# An antibody Fv against a muconolactone isomerase domain protein

A glutamate on a helix is the only acidic residue in a site otherwise made of alanines, prolines, a leucine, a threonine, a lysine and a tyrosine. The site belongs to a muconolactone isomerase domain-containing protein from a Chloroflexota bacterium. All structures and effects described here are computed, and none has been confirmed by experiment.

Target sequence: MRFLTTETLKAPPTAEVQALMPAELAKVKELTEQGLVSAFYIAADRSGAWMVWNVDSQAALEELHNTLPLHPYLNSEITVLAEEM

Starting Fv: VH: DVQLQESGPSLVKPSQTLSLTCSVTGDPSLAPVVSWIRKFPGNRLEYMGYVSSDGSTYYNPSLKSRISITRDTSKNQYYLDLNSVTTEDTATYYCANGGREYWGQGTLVTVSA VL: DIVLTQSPATLSVTPGNSVSLSCRASQSIDEYLHWYQQKSHESPRLLIKFADELESGIPSRFSGSGSGTDFTLSINSVETEDFGMYFCQQLDSDPLTFGGGTKLEIK

This is the structural model for those sequences.
């Protein structure tokens, strides 16, 4: 199945939040190399991001999303996508 | 899961350097930032600073020139050095991940002559 | 530095009753406040994130509310394992700061 997550950062850019960003990007790269994430876009002002996931279910998506280092600081909306056209 | 554990001496003399180790086991991706927090007698908590996996640091200005936080990523160990201690540095010292979801058990360090 | 003032300093309660703990910030911190519990001889435990989000594994009798400068931690039907210290912490500005704590004790 394909999912879109719409991510918005809900924490101010304190030193701690900024320090998590490199770890977040490394985790997204790992997921992309595994074929679990096929698209990743970041807003120019870094206020949000969009990810396309290729996973078996929404439950599987939520388990993987919970491994993101910034997960505690993100608001996420999940949209089920049609299969690729 | 990730586990954090503090280790080091329980007694330090004034003017010496307090040196502690935080050992991280389990999934290190859950602790890409390791921070140090201390709790004084009387239940006052102070955020001391952090080091990240890329070596960047932050230090509380109240500790400025006295503090150093470093890491050895090959050992998953993180180090706190606090120079020129006084009895006012007597506290329980904790390490935690950046989100403070995971804490070590804490180690009491007494600064006394 | 942002000062967080917790009140009351000590709160005595009979198990089964409900309580509210207060945290007040010296300036607006929006919703950027966490709550922690610390029992005797234990490490702090994260309870509530961002004023009102319950941390995974925390019982639903805990809840948080507030924004800006005034925040409340509520415990519905206090249980004997809930006694201990409660701390708030702001995440709005560096350095991160904690409140002075509220001790919850058996009446």
């Amino acid at each position: 199945m394909r999912f879109l997550t719409t991510e918005t950062l809900k924490a101010p850019p304190t030193a701690e939040v900024q320090a998590l960003m490199p770890a977040e990007l490394a985790k997204v790269k790992e997921l992309t190399e595994q074929g679990l994430v096929s698209a990743f876009y970041i807003a120019a002002d870094r206020s949000g991001a969009w990810m396309v996931w290729n996973v078996d279910s929404q439950a599987a998506l939520e388990e993987l999303h919970n491994t993101l280092p910034l997960h505690p600081y993100l608001n996420s909306e999940i949209t089920v996508l049609a299969e690729e056209m | 899961d990730v586990q954090l554990q503090e280790s080091g001496p329980s007694l330090v003399k004034p003017s010496q350097t307090l040196s502690l180790t935080c050992s991280v086991t389990g999934d290190p991706s859950l602790a890409p930032v390791v921070s140090w927090i201390r709790k004084f007698p009387g239940n006052r908590l102070e955020y001391m600073g952090y080091v990240s996996s890329d070596g960047s640091t932050y230090y509380n200005p109240s500790l400025k020139s006295r503090i150093s936080i470093t890491r050895d990523t090959s050992k998953n160990q993180y180090y706190l050095d606090l120079n020129s201690v006084t009895t006012e540095d007597t506290a329980t010292y904790y390490c935690a991940n950046g989100g403070r979801e995971y804490w070590g058990q804490g180690t009491l360090v007494t600064v006394s002559a | 530095d942002i000062v967080l003032t917790q009140s009351p300093a000590t709160l005595s309660v009979t198990p089964g009753n409900s309580v509210s703990l207060s945290c007040r910030a010296s300036q607006s911190i929006d919703e950027y406040l966490h709550w922690y519990q610390q029992k005797s001889h234990e490490s702090p435990r994260l309870l509530i994130k961002f004023a009102d989000e319950l941390e995974s594994g925390i019982p639903s009798r805990f809840s948080g509310s507030g924004s800006g400068t005034d925040f409340t931690l509520s415990i519905n039907s206090v249980e004997t394992e809930d006694f201990g210290m409660y701390f708030c912490q702001q995440l709005d500005s560096d350095p991160l700061t904690f409140g002075g704590g509220t001790k919850l004790e058996i009446k």

HC and LC mark residues of the binder's heavy and light chains, numbered sequentially along each chain; residues without these labels are the target's. Each variant is built on the running best and compared with it. At first that is the starting Fv, which has no reliably modelled position on the target.

## CDR-H2 and the light-chain loops

In the variant with HC Y58K and LC D94T, the predicted bond with the target is weaker than in the running best. The pair adds a positive charge to CDR-H2 and removes a negative one from CDR-L3. Neither model docks convincingly, so no contact explains the decline.

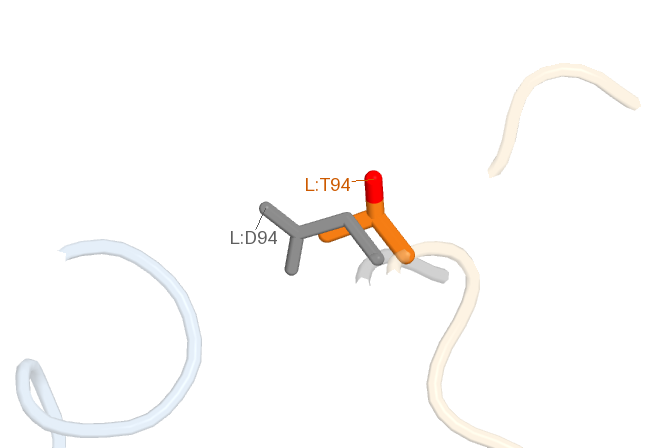
LC D94T, with the old binder overlaid on the new model and no target residue near enough to draw; in close-ups the old side chain is gray, the new one orange and target residues blue. The close-ups each come from a single predicted structure, whose polar contacts are dashed; the description keeps to bonds found in a majority of the models.

With LC E53K and LC L91E in place, the binder is expected to bind worse. A charge is reversed in CDR-L2, and an acid replaces a hydrophobic residue in CDR-L3. The placement remains uncertain, leaving the cause unknown.

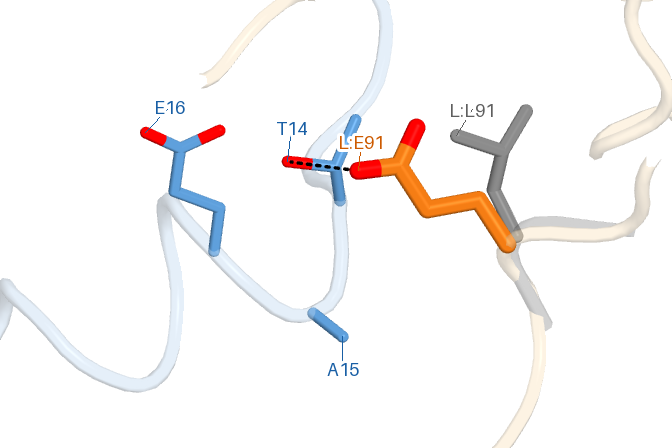
LC L91E near target Thr14, Ala15 and Glu16, with the old binder overlaid on the new model.

Here LC Y32F and LC D94R are examined, and they diminish predicted binding. CDR-L1 loses a hydroxyl and CDR-L3 trades an acid for a base, again without a trustworthy interface to interpret. The starting Fv remains the running best.

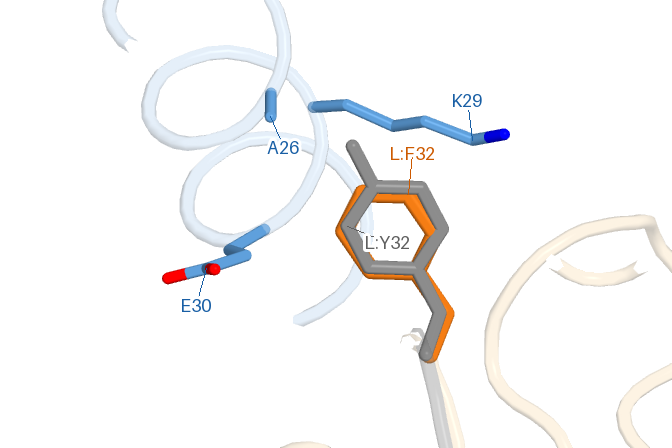
LC Y32F near target Ala26, Lys29 and Glu30, with the old binder overlaid on the new model.

In silico, the affinity of the HC S56D and LC Y32H variant improves over the running best. The Fv now settles into a defined position. LC His32 in CDR-L1 hydrogen-bonds to the backbone of Lys10 and rests against Ala11 and Pro12, while HC Asp56 in CDR-H2 only grazes Ala19. A compact, polar ring may suit the exposed backbone of this target loop, though the two substitutions cannot be credited separately. Both are carried forward.

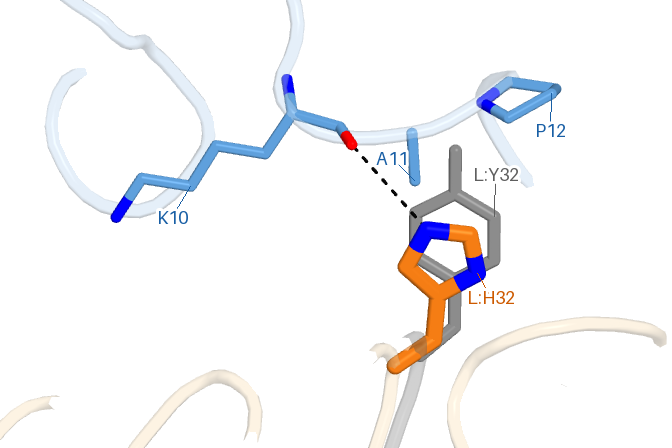
LC Y32H with target Lys10, Ala11 and Pro12.

## CDR-H3 and the light-chain side

The computed effect of HC G99H on binding is roughly neutral. Gly99 of HC, in CDR-H3, only brushes Tyr73, whereas histidine lies against both Pro72 and Tyr73. However, the backbone of HC Gly98 loses its hydrogen bond to Tyr73, which may offset the added packing. Glycine stays.

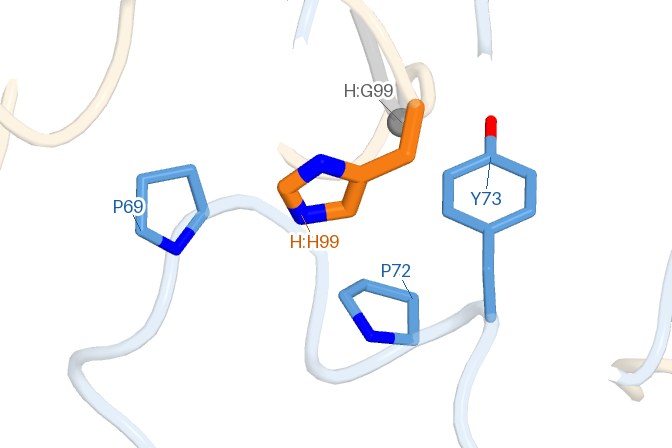
HC G99H with target Pro69, Pro72 and Tyr73.

Predicted affinity after LC D92Y and LC D94N is sharply reduced. In the running best, LC Asp92 just reaches Thr14 and LC Asp94 hydrogen-bonds to the backbone of Ala15. With both CDR-L3 acids replaced, the Fv no longer docks reliably. A carboxylate suits the free backbone amides at the start of a helix, so losing LC Asp94 could matter, but the bulky tyrosine could also be responsible.

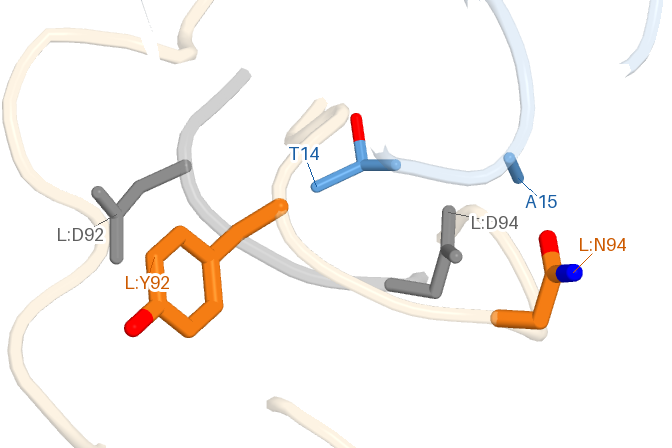
LC D94N and LC D92Y with target Thr14 and Ala15.

In the variant with LC K49I and LC D92H, the modelled bond with the target is stronger than in the running best. At framework position 49, lysine's marginal contact with Pro72 gives way to real packing by isoleucine, a natural partner for the nonpolar proline ring. LC His92 skims Thr14 just as the aspartate does. The contacts point to the isoleucine, although it is not tested alone. Both substitutions are kept, despite the loss of the HC Gly98 backbone hydrogen bond to Tyr73.

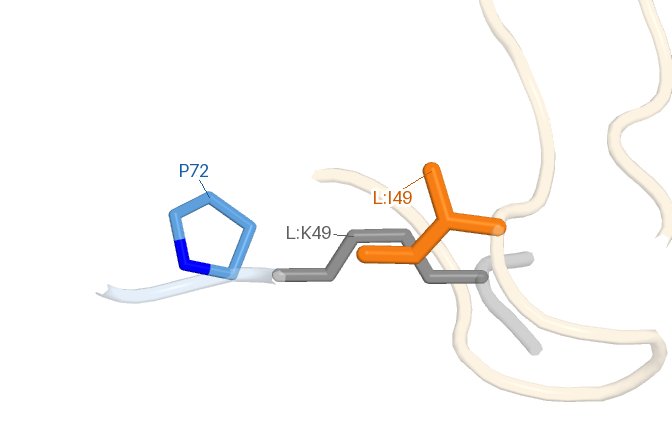
LC K49I with target Pro72.

With HC G99H placed in this new background, the binder is expected to bind about the same. Glycine's faint contacts with Glu16 and Tyr73 give way to histidine packing against Pro72 and Tyr73. This time there is no HC Gly98 hydrogen bond to lose, so that loss cannot be the whole reason histidine brings no gain. It is not retained.

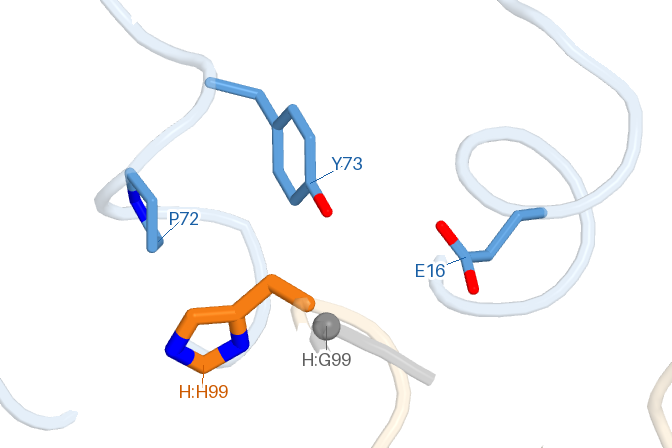
HC G99H with target Glu16, Pro72 and Tyr73.

## The helix from Ala15 to Ala23

Here HC Y58F is examined, and predicted binding is essentially unaffected. Either CDR-H2 ring sits against Ala15, which suggests that the hydroxyl contributes little. Tyrosine stays.

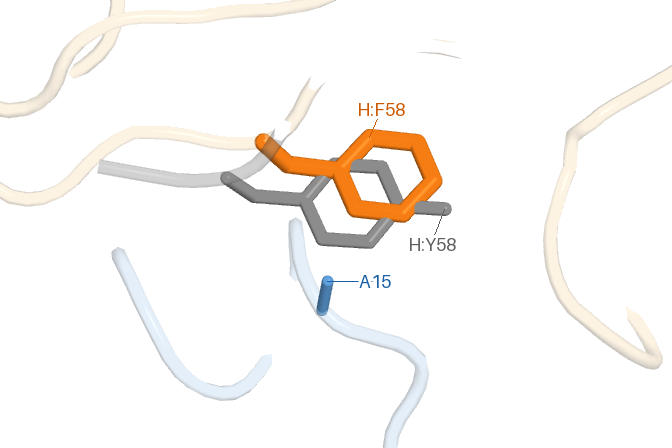
HC Y58F with target Ala15.

In silico, the HC P32L variant's affinity declines relative to the running best. This CDR-H1 proline rests on Ala23; leucine keeps that contact and also reaches Pro69. The contacts do not explain the decline, though proline's rigidity may help shape the loop.

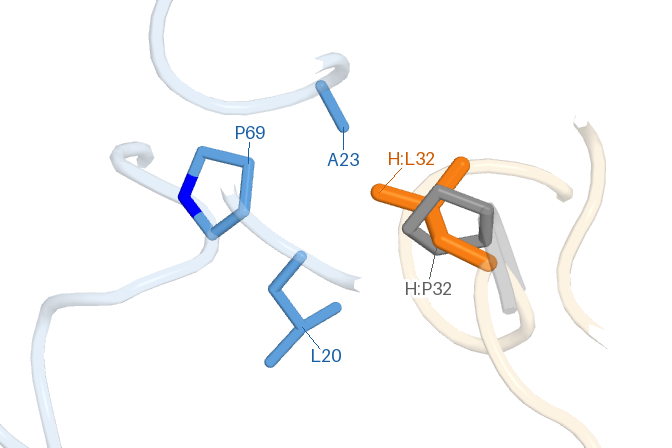
HC P32L with target Leu20, Ala23 and Pro69.

The computed effect of HC V33F with LC S93L is detrimental. HC Val33 in CDR-H1 fits against Ala19 and Leu20, and phenylalanine extends this contact to Glu16. LC position 93 only skims Thr14 with either side chain. Elsewhere, LC Leu91 loses its packing against Tyr73, so the added bulk may shift the Fv. Neither substitution is kept.

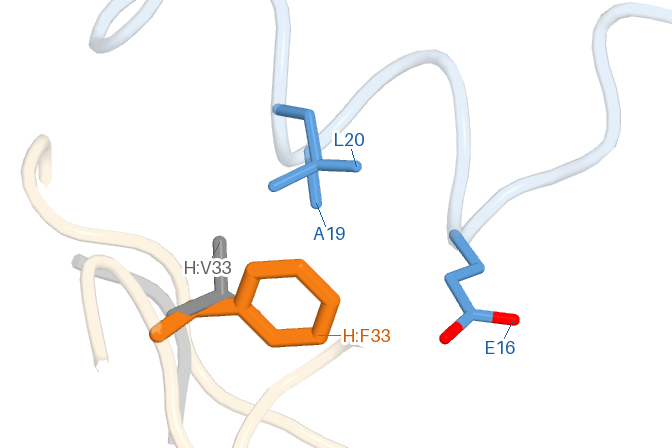
HC V33F with target Glu16, Ala19 and Leu20.

Predicted affinity after HC G98A is improved. In CDR-H3, glycine makes only glancing contact with Glu16 and Tyr73. Alanine nestles against Glu16 and Leu20, and its backbone regains the hydrogen bond to Tyr73. The methyl group probably fills a small gap and may also steady the loop. This variant becomes the running best.

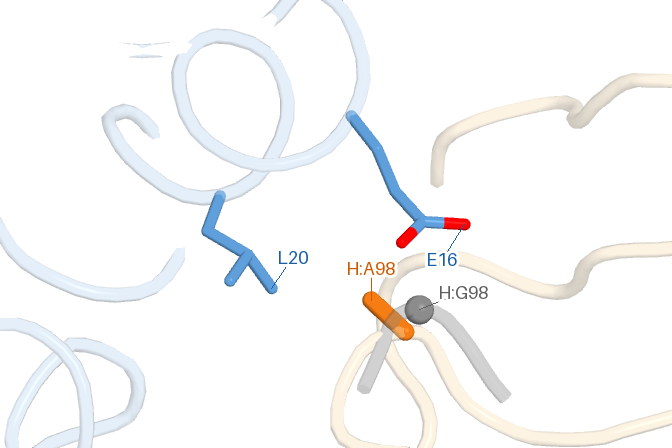
HC G98A with target Glu16 and Leu20.

## Around Pro72 and Tyr73

In the variant with HC G99W and LC S93Y, the predicted bond with the target is much weaker than in the running best. Where glycine only brushes Tyr73, tryptophan covers Pro72 and Tyr73 and hydrogen-bonds to the backbone of Pro69. LC Tyr93, like the serine, hardly reaches Thr14. Meanwhile HC Ser35 loses its hydrogen bond to Glu16, suggesting that the large rings disturb the fit around the glutamate.

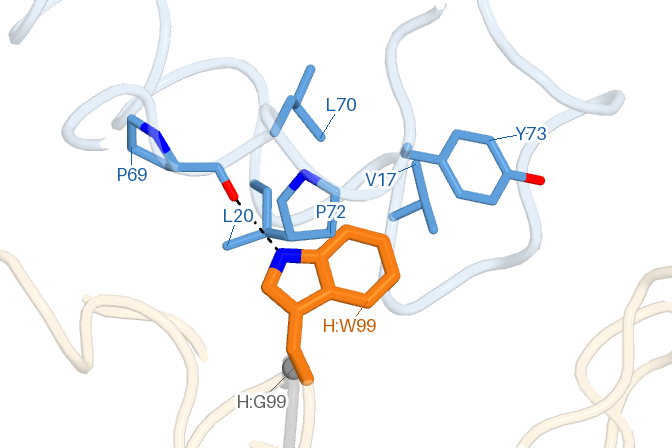
HC G99W with target Val17, Leu20, Pro69, Leu70, Pro72 and Tyr73.

With LC I49F in place, the binder is expected to bind worse. Isoleucine sits firmly against Pro72, but phenylalanine only grazes Pro72 and Lys10. Both are hydrophobic, so shape seems to matter here, with the branched chain fitting better than the flat ring.

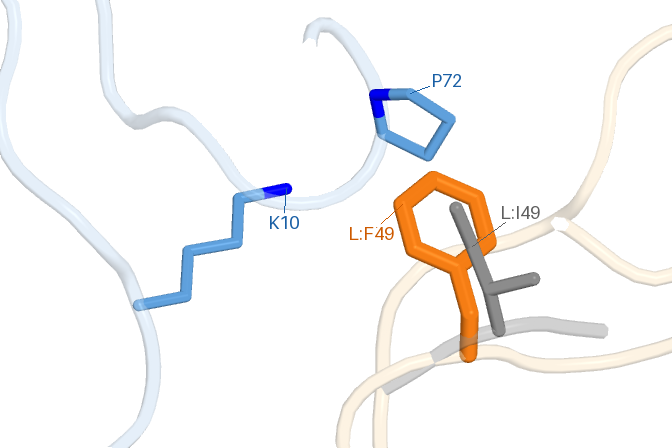
LC I49F with target Lys10 and Pro72.

Here HC V33P and LC I49V are examined, and they greatly diminish predicted binding. HC Pro33 keeps valine's contacts with Ala19 and Leu20, but the shorter LC Val49 loses steady contact with Pro72. HC Pro32 also leaves Ala23, and HC Ser35 and HC Tyr47 lose their hydrogen bonds to Glu16. A second consecutive proline may distort CDR-H1, although its share of the decline is unknown.

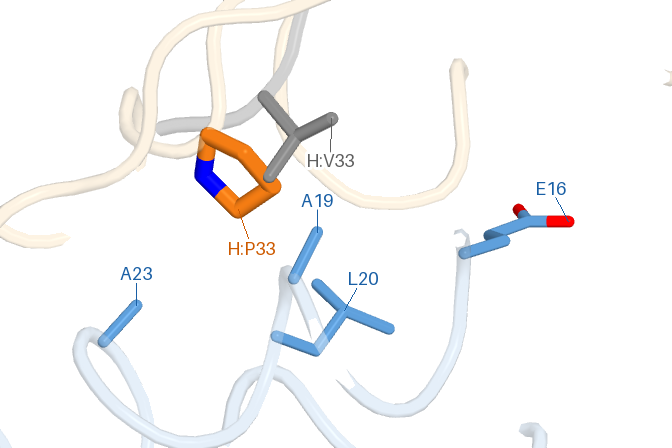
HC V33P with target Glu16, Ala19, Leu20 and Ala23.

In silico, the affinity of the HC D56V and HC G99I variant falls far below that of the running best. Valine gives up aspartate's light contact with Ala19, while isoleucine adds packing against Pro72 and Tyr73. Glu16 loses its hydrogen bonds from HC Ser35 and HC Tyr47, along with its packing against that tyrosine. New contacts at HC position 99 apparently cannot compensate, and the running best stands.

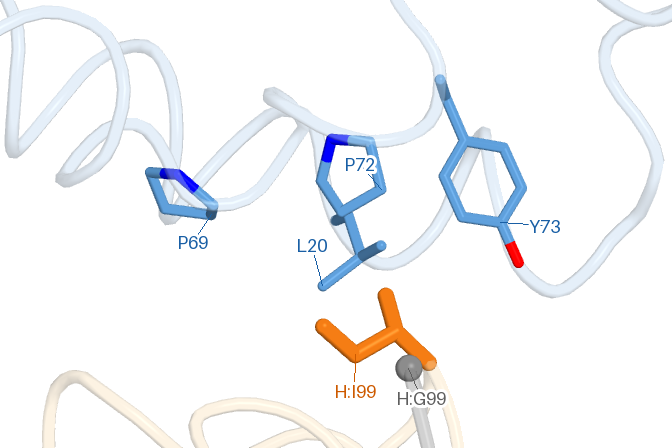
HC G99I with target Leu20, Pro69, Pro72 and Tyr73.

## Around Glu16

The computed effect of HC S52G with HC R100T is detrimental. HC Ser52 in CDR-H2 lightly touches Ala19, and HC Arg100 in CDR-H3 forms a salt bridge with Glu16. Neither replacement keeps a steady target contact, and the Fv docks differently. Losing the charge partner is a likely cause, though the glycine may contribute.

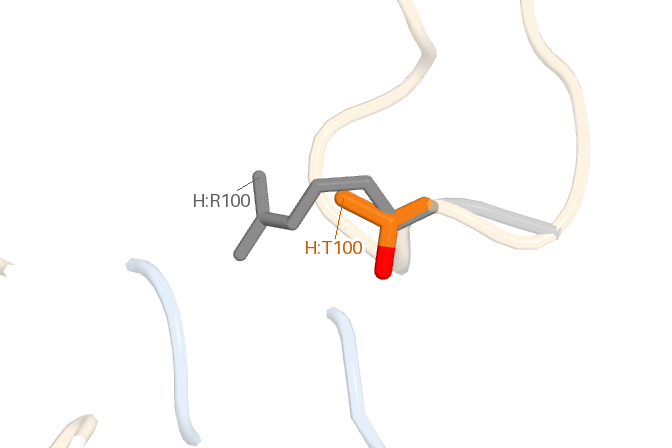
HC R100T, with the old binder overlaid on the new model and no target residue near enough to draw.

Predicted affinity after HC S35H and HC R100K is about unchanged. Lysine preserves the salt bridge with Glu16, while histidine exchanges serine's hydrogen bond to it for light contacts with Ala15, Glu16 and Ala19. HC Tyr47 shifts from Glu16 to Ala15, and HC Tyr50 loses its hydrogen bond to the Ala15 backbone. In return, LC His34 and LC Gln89 hydrogen-bond to Glu16. The glutamate seems to accept different donors as long as it remains well paired. The pair is not carried forward.

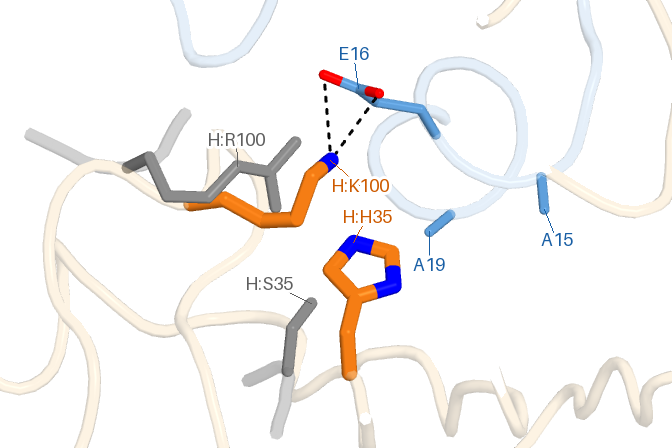
HC S35H and HC R100K with target Ala15, Glu16 and Ala19.

## The whole complex

The best design overall carries HC S56D and G98A with LC Y32H, K49I and D92H. It is predicted to bind far better than the starting Fv, and its interface is modelled with confidence.

Final Fv: VH: DVQLQESGPSLVKPSQTLSLTCSVTGDPSLAPVVSWIRKFPGNRLEYMGYVSSDGDTYYNPSLKSRISITRDTSKNQYYLDLNSVTTEDTATYYCANAGREYWGQGTLVTVSA VL: DIVLTQSPATLSVTPGNSVSLSCRASQSIDEHLHWYQQKSHESPRLLIIFADELESGIPSRFSGSGSGTDFTLSINSVETEDFGMYFCQQLHSDPLTFGGGTKLEIK

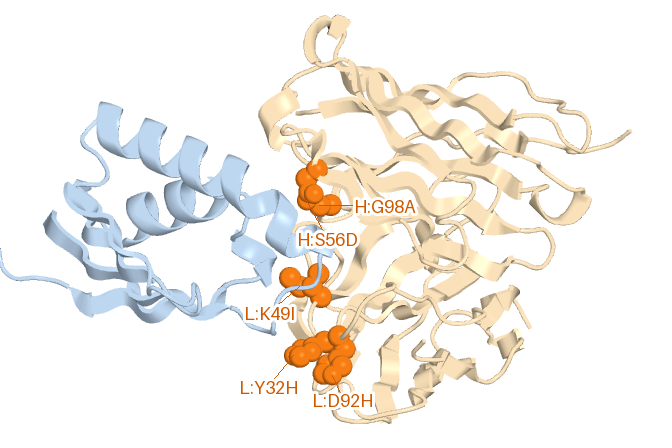
The final complex, with the target pale blue, the binder pale orange and the side chains that differ from the start as orange spheres.

## What this target wants

The predictions favor surrounding Glu16 with a positive charge and hydrogen-bond donors. HC Arg100, Ser35 and Tyr47 supply them, and lysine at HC 100 is tolerated alongside histidine at HC 35.

Along the same helix, they favor compact nonpolar residues: HC Ala98 against Glu16 and Leu20, HC Val33 against Ala19 and Leu20, and HC Pro32 against Ala23. The rings of HC Tyr50 and Tyr58 cover Ala15, with phenylalanine serving equally at HC 58. LC Asp94 and HC Tyr50 hydrogen-bond to the Ala15 backbone.

On the light-chain side, the favored design sets isoleucine at LC 49 against Pro72, LC Leu91 and Phe50 against Tyr73, and LC Glu53 in a salt bridge with Lys10. LC His32 rests on Ala11, though its earlier hydrogen bond to Lys10 is absent from the final model.

The predictions argue against leucine at HC 32 and phenylalanine at LC 49. Less directly, because the substitutions come in pairs, they argue against replacing LC Asp94 or HC Val33, removing the charge at HC 100, or placing a large hydrophobic residue at HC 99. Extra contacts alone are a poor guide, especially when Glu16 loses hydrogen bonds and gains none in return.